Side-chain variants of a minibinder against an oyster C-type lectin domain

The target is a C-type lectin domain-containing protein from Ostreidae, possibly a single domain of it: MSQQCLQILGLCFAVTVAWCCPYGWIKHGPACYHLGPEEESWFDGMKMCQIHGSVLASVENQEEHNFIVSLMRNTHKSIVWLGGSDWNVEGSFVWEPYGDQITYTNFSPGEPNDYKNSEDCLLIDGSSHKNSTFTWDDRNCQDSHFYVCKQMDDITGNLIG

The starting binder has 83 residues: GLEEMLKEIEKLTENRFKKYVKANKIKYENYLKALEEAKESGEDSEETRKKILEKYKQKAKNIFELFLEFMGIRTKRKIEKYQ

Co-folded model of the target and the binder:
């Protein structure tokens, strides 16, 4: 068994929990999360996530944001890339690679700013004592930061499809 | 219809290609900078130059593969929307 699963012992529990995360990944809701061990550019971080069958994390709501922040605090990683970029339309962020529209945001005041003249990617920034709320920022995608991968658990997909 | 789909794909391609070109240029500039830093630090050897070149090649490959993948995914979604 290459994946960690919660199992209930005994024959009457043979229909066990169908959802599990890869070893070293943390389950939260319908997804598994992993913070990368090294700082990478957004592009290299996306490739690292894809090697593990995942993508850089999208954040759909405040609860998911708070969970990712808890991972950052527990590992002492103060800045992590998210899966958002404005590659398609300058100044208009989407979740890559599928181009899903971003509906929930947690930008710091004044972000994203009007002076966009390069490619920009989204991250959570908890690096300064003034930014203790771990708000979102946009930075040059070539900068190196830690990153968070998200893999959707296919429990719902398996049951539906 | 089809004409509208093709116009949307063309615009998508143009915007992403411009960003890809810019990102690739930055990677190349970083490669040149790494070579110069090796010369200034006294670490300029054939082995060091080869390691710097291979690192650049891998990073450039990563950006190119993501460009192709993202373009393919987005184009496929556009086509499916018009079916």
């Amino acid at each position: 068994m290459s994946q960690q699963c919660l199992q209930i012992l005994g024959l009457c529990f043979a229909v066990t929990v169908a959802w599990c995360c890869p070893y070293g990944w943390i389950k939260h809701g319908p997804a598994c999360y992993h913070l990368g061990p090294e700082e990478e550019s957004w592009f290299d971080g996306m490739k690292m996530c894809q090697i593990h069958g995942s993508v850089l994390a999208s954040v759909e709501n405040q609860e998911e944001h708070n969970f990712i922040v808890s991972l950052m605090r527990n590992t002492h990683k103060s800045i992590v890339w998210l899966g958002g970029s404005d590659w398609n339309v300058e100044g208009s962020f989407v979740w890559e690679p599928y181009g899903d529209q971003i509906t929930y945001t947690n930008f710091s005041p004044g972000e994203p700013n009007d002076y966009k003249n390069s490619e920009d990617c989204l991250l959570i920034d908890g690096s300064s004592h003034k930014n203790s709320t771990f708000t979102w920022d946009d930075r040059n995608c070539q900068d190196s930061h830690f990153y968070v991968c998200k893999q959707m658990d296919d429990i719902t997909g398996n049951l539906i499809g | 219809g089809l004409e509208e789909m093709l116009k949307e794909i063309e615009k998508l391609t143009e915007n992403r290609f411009k960003k890809y070109v810019k990102a690739n240029k930055i990677k190349y500039e970083n490669y040149l900078k790494a070579l110069e830093e090796a010369k200034e630090s006294g670490e300029d050897s054939e082995e060091t130059r080869k390691k710097i070149l291979e690192k650049y090649k891998q990073k450039a490959k990563n950006i190119f593969e993501l460009f192709l993948e993202f373009m393919g995914i987005r184009t496929k979604r556009k086509i499916e929307k018009y079916q």

The site comprises a target helix bearing W42, F43, D44, M46, K47 and Q50, and loops that include D86 to E90, E96 to D100, N117 and Q142. Binder helix 1 lies mainly against the loops, while helix 2 spans the target helix and the loop around P97. All structures and binding effects described here are computed estimates that await experimental confirmation. Each trial mutates the binder and is compared with the parent sequence, the best design up to that point.

Trial 1 makes A23Q in helix 1, where alanine rests on target F43 and hydrogen-bonds through its backbone to target Q142. The mutation is predicted to diminish binding greatly. No reliable bound arrangement emerges, and glutamine may be too long for this close approach.

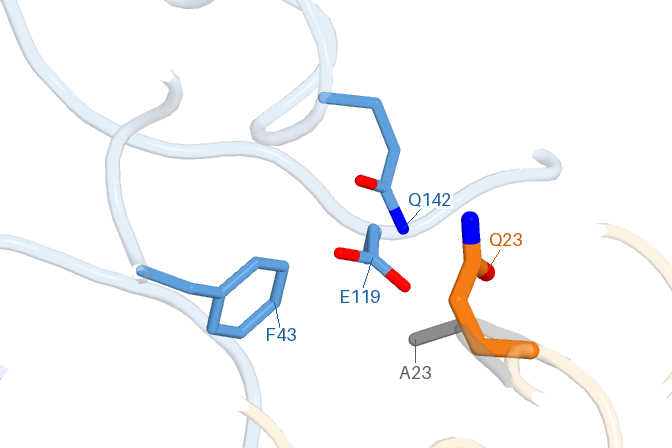
A23Q is overlaid on the parent's pose near target F43, E119 and Q142, with the old side chain gray, the new one orange and target residues blue. These views use one predicted model apiece and draw its polar contacts as dashes; some don't hold up in repeat predictions, and the text doesn't count them.

Trial 2 tests L66G+I73L in helix 2. L66 contacts target F43, M46 and K47, and I73 contacts target P97 and Y98. Predicted binding diminishes sharply, and the binder cannot be placed with confidence. Glycine removes a nonpolar side chain and tends to destabilize helices, although I73L may share the responsibility.

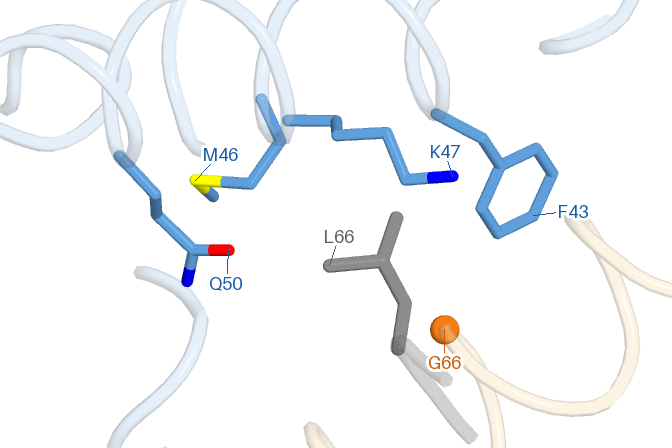
L66G is shown with target F43, M46, K47 and Q50.

Trial 3 introduces I73F alone, replacing the isoleucine against target P97 and Y98. This is predicted to diminish binding. The new contacts are uncertain, but an aromatic ring may fit this loop less well than a compact, branched side chain.

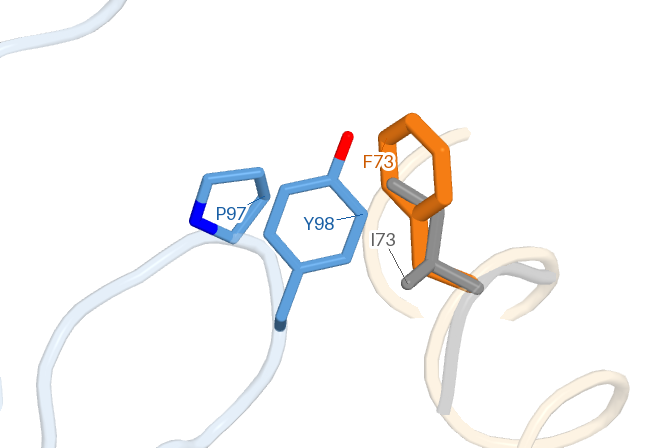
I73F is shown beside target P97 and Y98.

Trial 4 combines K59R+F70V. K59 forms a salt bridge with target D44, while F70 lies against target W42, M46, E96 and P97. The pair is expected to diminish binding and yields no dependable pose. Valine may cover the patch poorly, or arginine may alter the salt bridge geometry; the two effects are not separated.

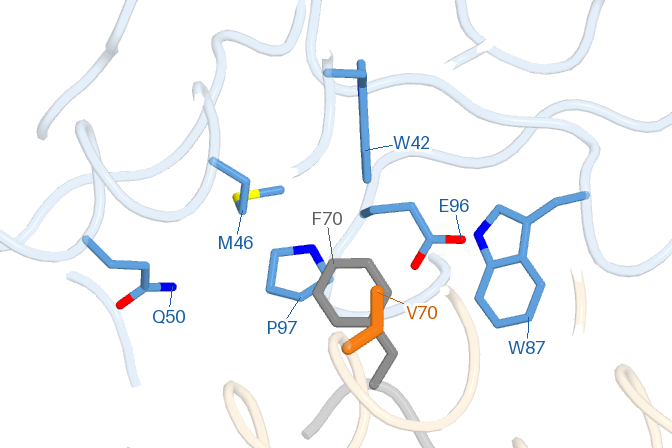
F70V is shown among target W42, M46, Q50, W87, E96 and P97.

Trial 5 makes I63V, shortening a helix 2 side chain that touches target F43. Predicted binding is essentially unchanged, and the parent sequence stays. Valine still reaches F43, suggesting that the extra methyl group is dispensable, although binder A23 loses its backbone hydrogen bond to target Q142.

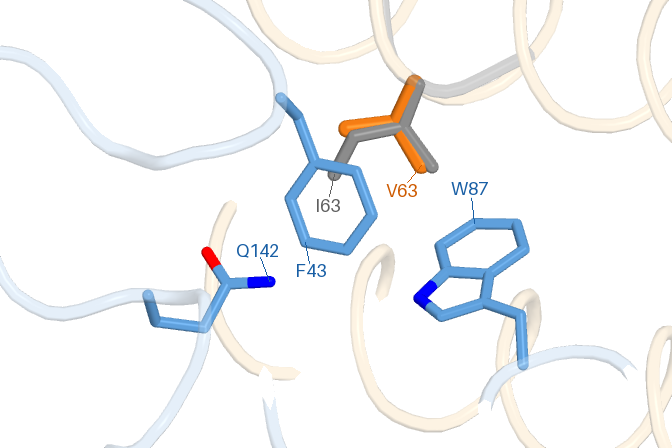
I63V is shown with target F43, W87 and Q142.

Trial 6 tests L66H+R74F. L66 sits on target F43, M46 and K47; R74 contacts target N88 and G99 and forms a salt bridge with E96. Together the mutations are predicted to diminish binding severely. The complex is too uncertain to interpret, but a polar ring on a largely nonpolar patch and the loss of a charge pair are both plausible costs.

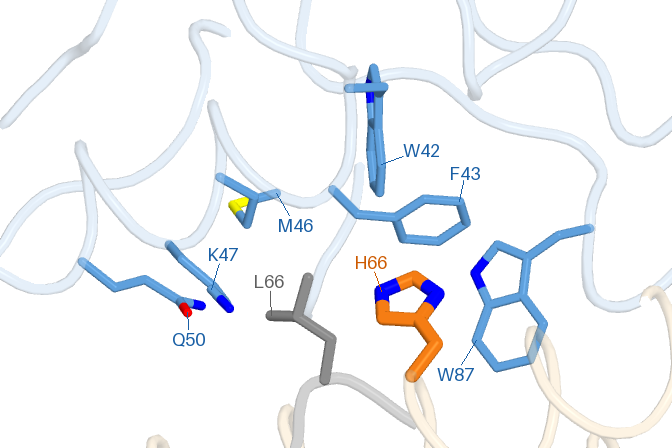
L66H is shown among target W42, F43, M46, K47, Q50 and W87.

Trial 7 places L53K at a helix 2 position with no persistent target contact. Computed binding diminishes greatly, with no convincing pose. Interface contacts do not explain this result; the leucine might support the binder's own fold.

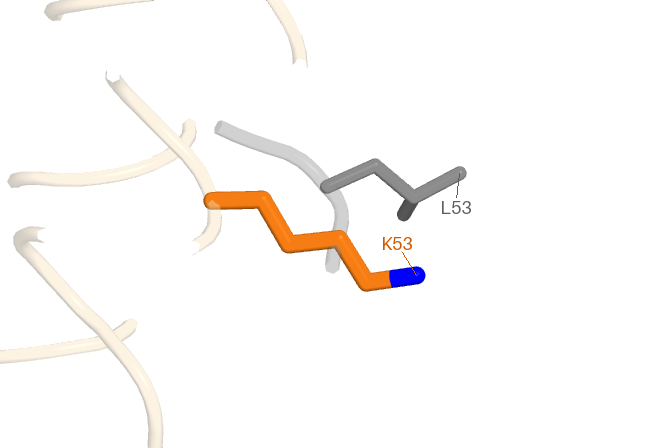
L53K is overlaid on the parent's pose, with no target residue near enough to draw.

Trial 8 pairs E65L+F67I. E65 forms a salt bridge with target K47, and F67 grazes target W87. This combination is predicted to diminish binding strongly and leaves the binder's placement unresolved. Removing the charge, reshaping the packing at position 67, or both could be responsible.

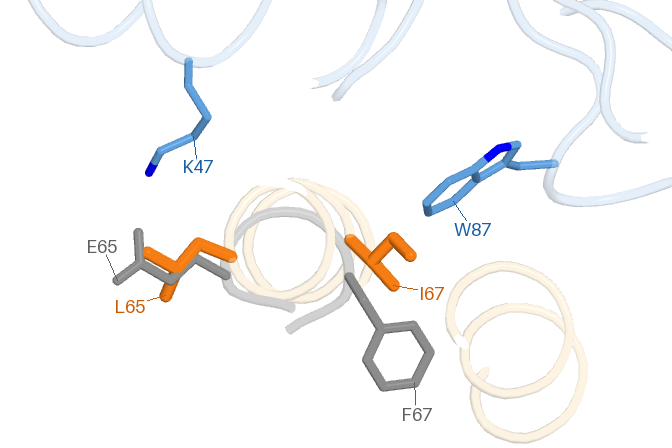
E65L+F67I is overlaid on the parent's pose beside target K47 and W87.

Trial 9 makes K27L in helix 1, where lysine both touches and hydrogen-bonds to target Q142. The mutation is predicted to boost binding greatly and enters the parent sequence. Leucine keeps the Q142 contact without the hydrogen bond. Elsewhere, binder F67 settles against target W87, while binder A23 loses contact with target F43. A nonpolar side chain may suit this position because it avoids the cost of partly burying a charge.

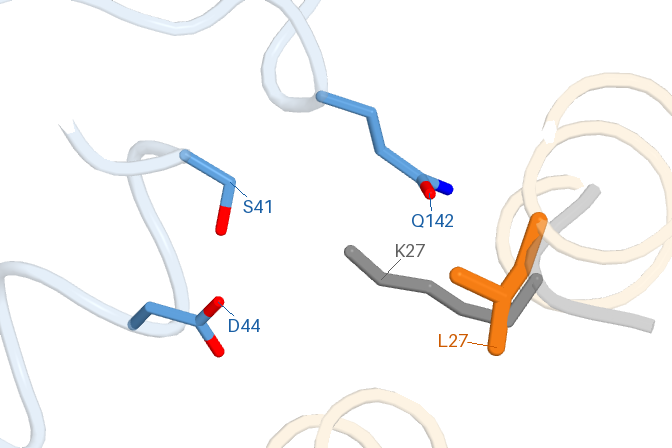
K27L is shown with target S41, D44 and Q142.

Trial 10 tests N62R+I73W. N62 hydrogen-bonds to target D44 and touches K47, while I73 meets target P97 and Y98. Predicted binding diminishes steeply, and no trustworthy complex results. Arginine may be repelled by target K47, and tryptophan may crowd the loop, consistent with I73F.

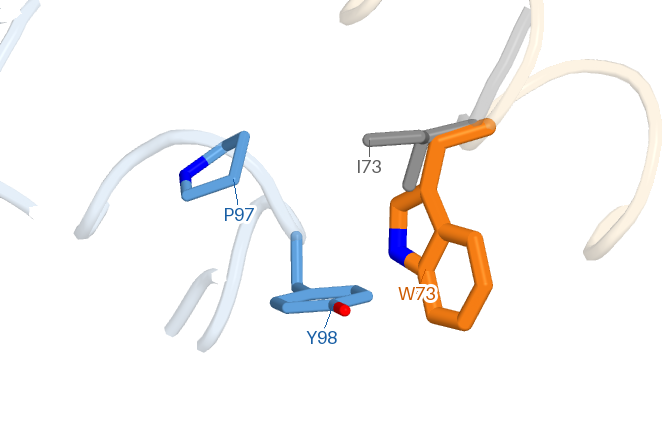
I73W is overlaid on the parent's pose near target P97 and Y98.

Trial 11 makes L27V, trimming the leucine that rests on target Q142. Binding is predicted to stay about level, so leucine is retained. Valine only brushes Q142, which suggests that losing the lysine matters more than close packing here.

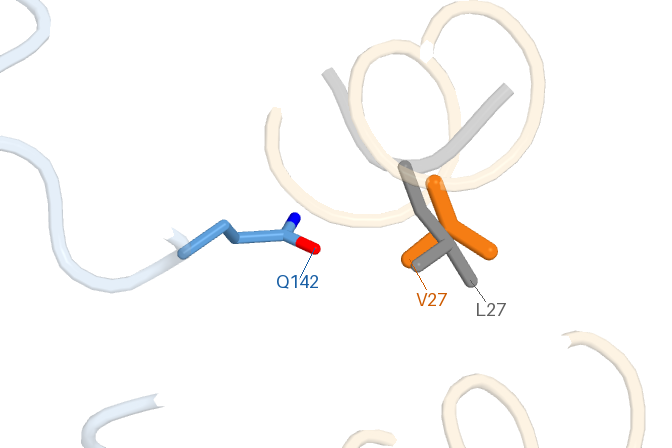
L27V is shown beside target Q142.

Trial 12 combines R16M+L27F. In the parent sequence, R16 makes only marginal contact with target W87 and N88, and L27 lies on target Q142. Computed binding scarcely changes, and neither mutation is kept. Methionine rests against W87, phenylalanine just reaches Q142, and binder R74 gains a hydrogen bond to the backbone of target P97. Both positions seem tolerant, although opposing effects could cancel.

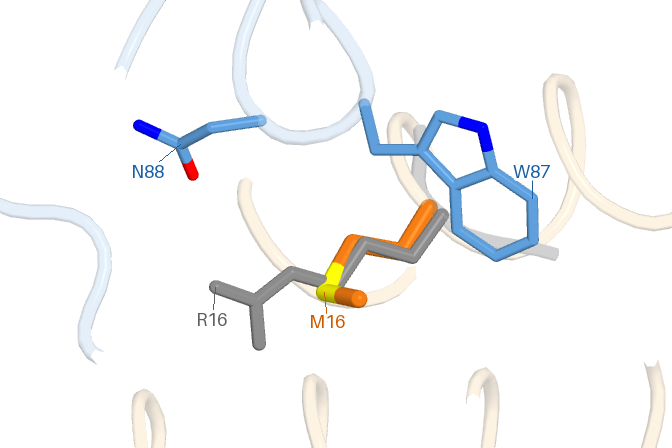
R16M is shown with target W87 and N88.

Trial 13 tests A23T+R74Q. The A23 backbone hydrogen-bonds to target Q142; R74 hydrogen-bonds to target N88 and touches N88 and G99. The pair is predicted to boost binding, and both mutations join the parent sequence. T23 keeps the backbone bond and contacts target F43 and W87. Q74 hydrogen-bonds to target N88, E96 and the P97 backbone, and lies against Y98 and G99. Binder N15 and Y20 also gain packing with target N88 and W87, respectively. Threonine may fill a space too small for glutamine, while Q74 may match the loop's polar groups, but neither can be credited alone.

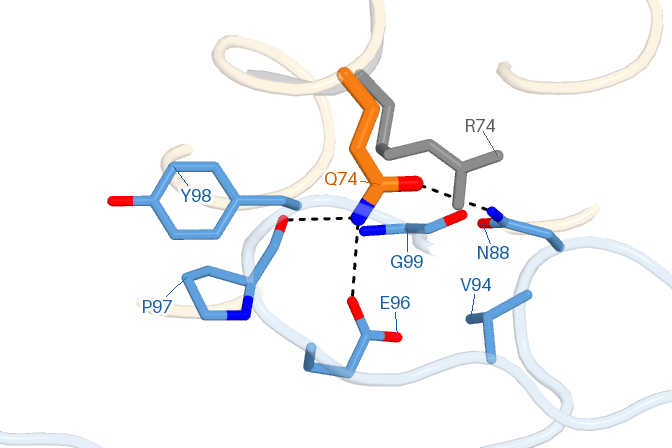
R74Q is shown among target N88, V94, E96, P97, Y98 and G99.

Trial 14 introduces K22T+L66V. K22 skims target N117, and L66 contacts target F43, M46 and K47. No appreciable change in binding is predicted, and the parent sequence stands. T22 has no stable target contact, V66 retains F43 and K47 but not M46, and binder T23 parts from target W87. A smaller aliphatic residue apparently suffices at position 66 in this combination.

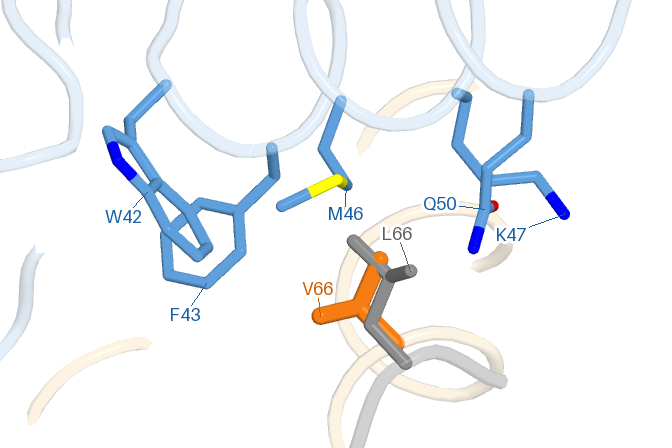
L66V is shown with target W42, F43, M46, K47 and Q50.

Trial 15 makes F70Q, replacing the ring against target W42, M46, E96 and P97. Predicted binding remains comparable, and phenylalanine stays. Glutamine keeps the E96 and P97 contacts, while binder K22 gains one with target S118. The ring thus seems dispensable in this background, so its loss alone may not explain K59R+F70V.

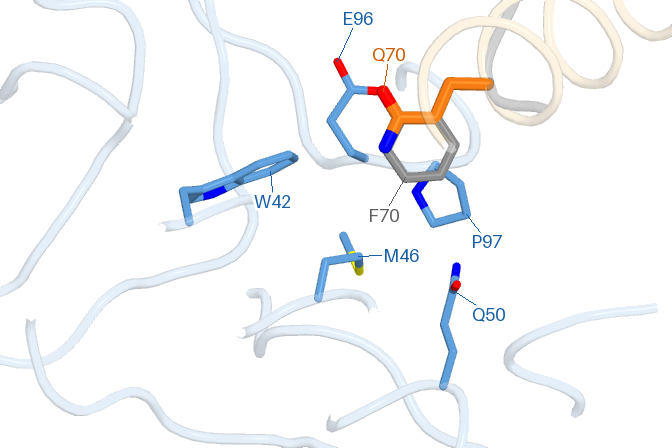
F70Q is shown among target W42, M46, Q50, E96 and P97.

The best design overall carries A23T+K27L+R74Q, which together are predicted to boost binding greatly over the start: GLEEMLKEIEKLTENRFKKYVKTNKILYENYLKALEEAKESGEDSEETRKKILEKYKQKAKNIFELFLEFMGIQTKRKIEKYQ

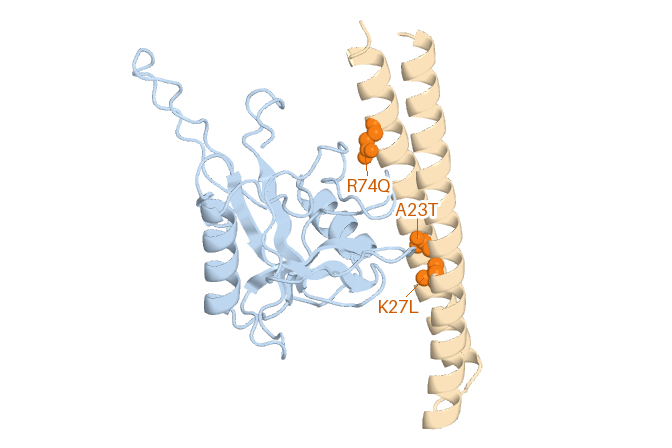
The final complex is shown with the target pale blue, the binder pale orange and the side chains of A23T+K27L+R74Q as orange spheres.

For this target, the predictions favor a nonpolar center bordered by polar contacts. On binder helix 1, they favor a hydrophobic residue at position 27 beside target Q142, and a small one at 23 near target F43 and W87, with threonine doing well alongside a hydrogen-bonding glutamine at 74. On helix 2, aliphatic residues at 63 and 66 cover target F43, and isoleucine at 73 suits target P97 and Y98, whereas position 70 accepts phenylalanine or glutamine. Binder R16, K19, K59, E65 and R77 supply modelled salt bridges, though none is tested alone. The predictions argue against glutamine at 23, lysine at 27 or 53, and aromatic bulk at 73. Glycine or histidine at 66 and the other substitutions in unfavorable pairs also warrant caution, although their individual costs are unknown.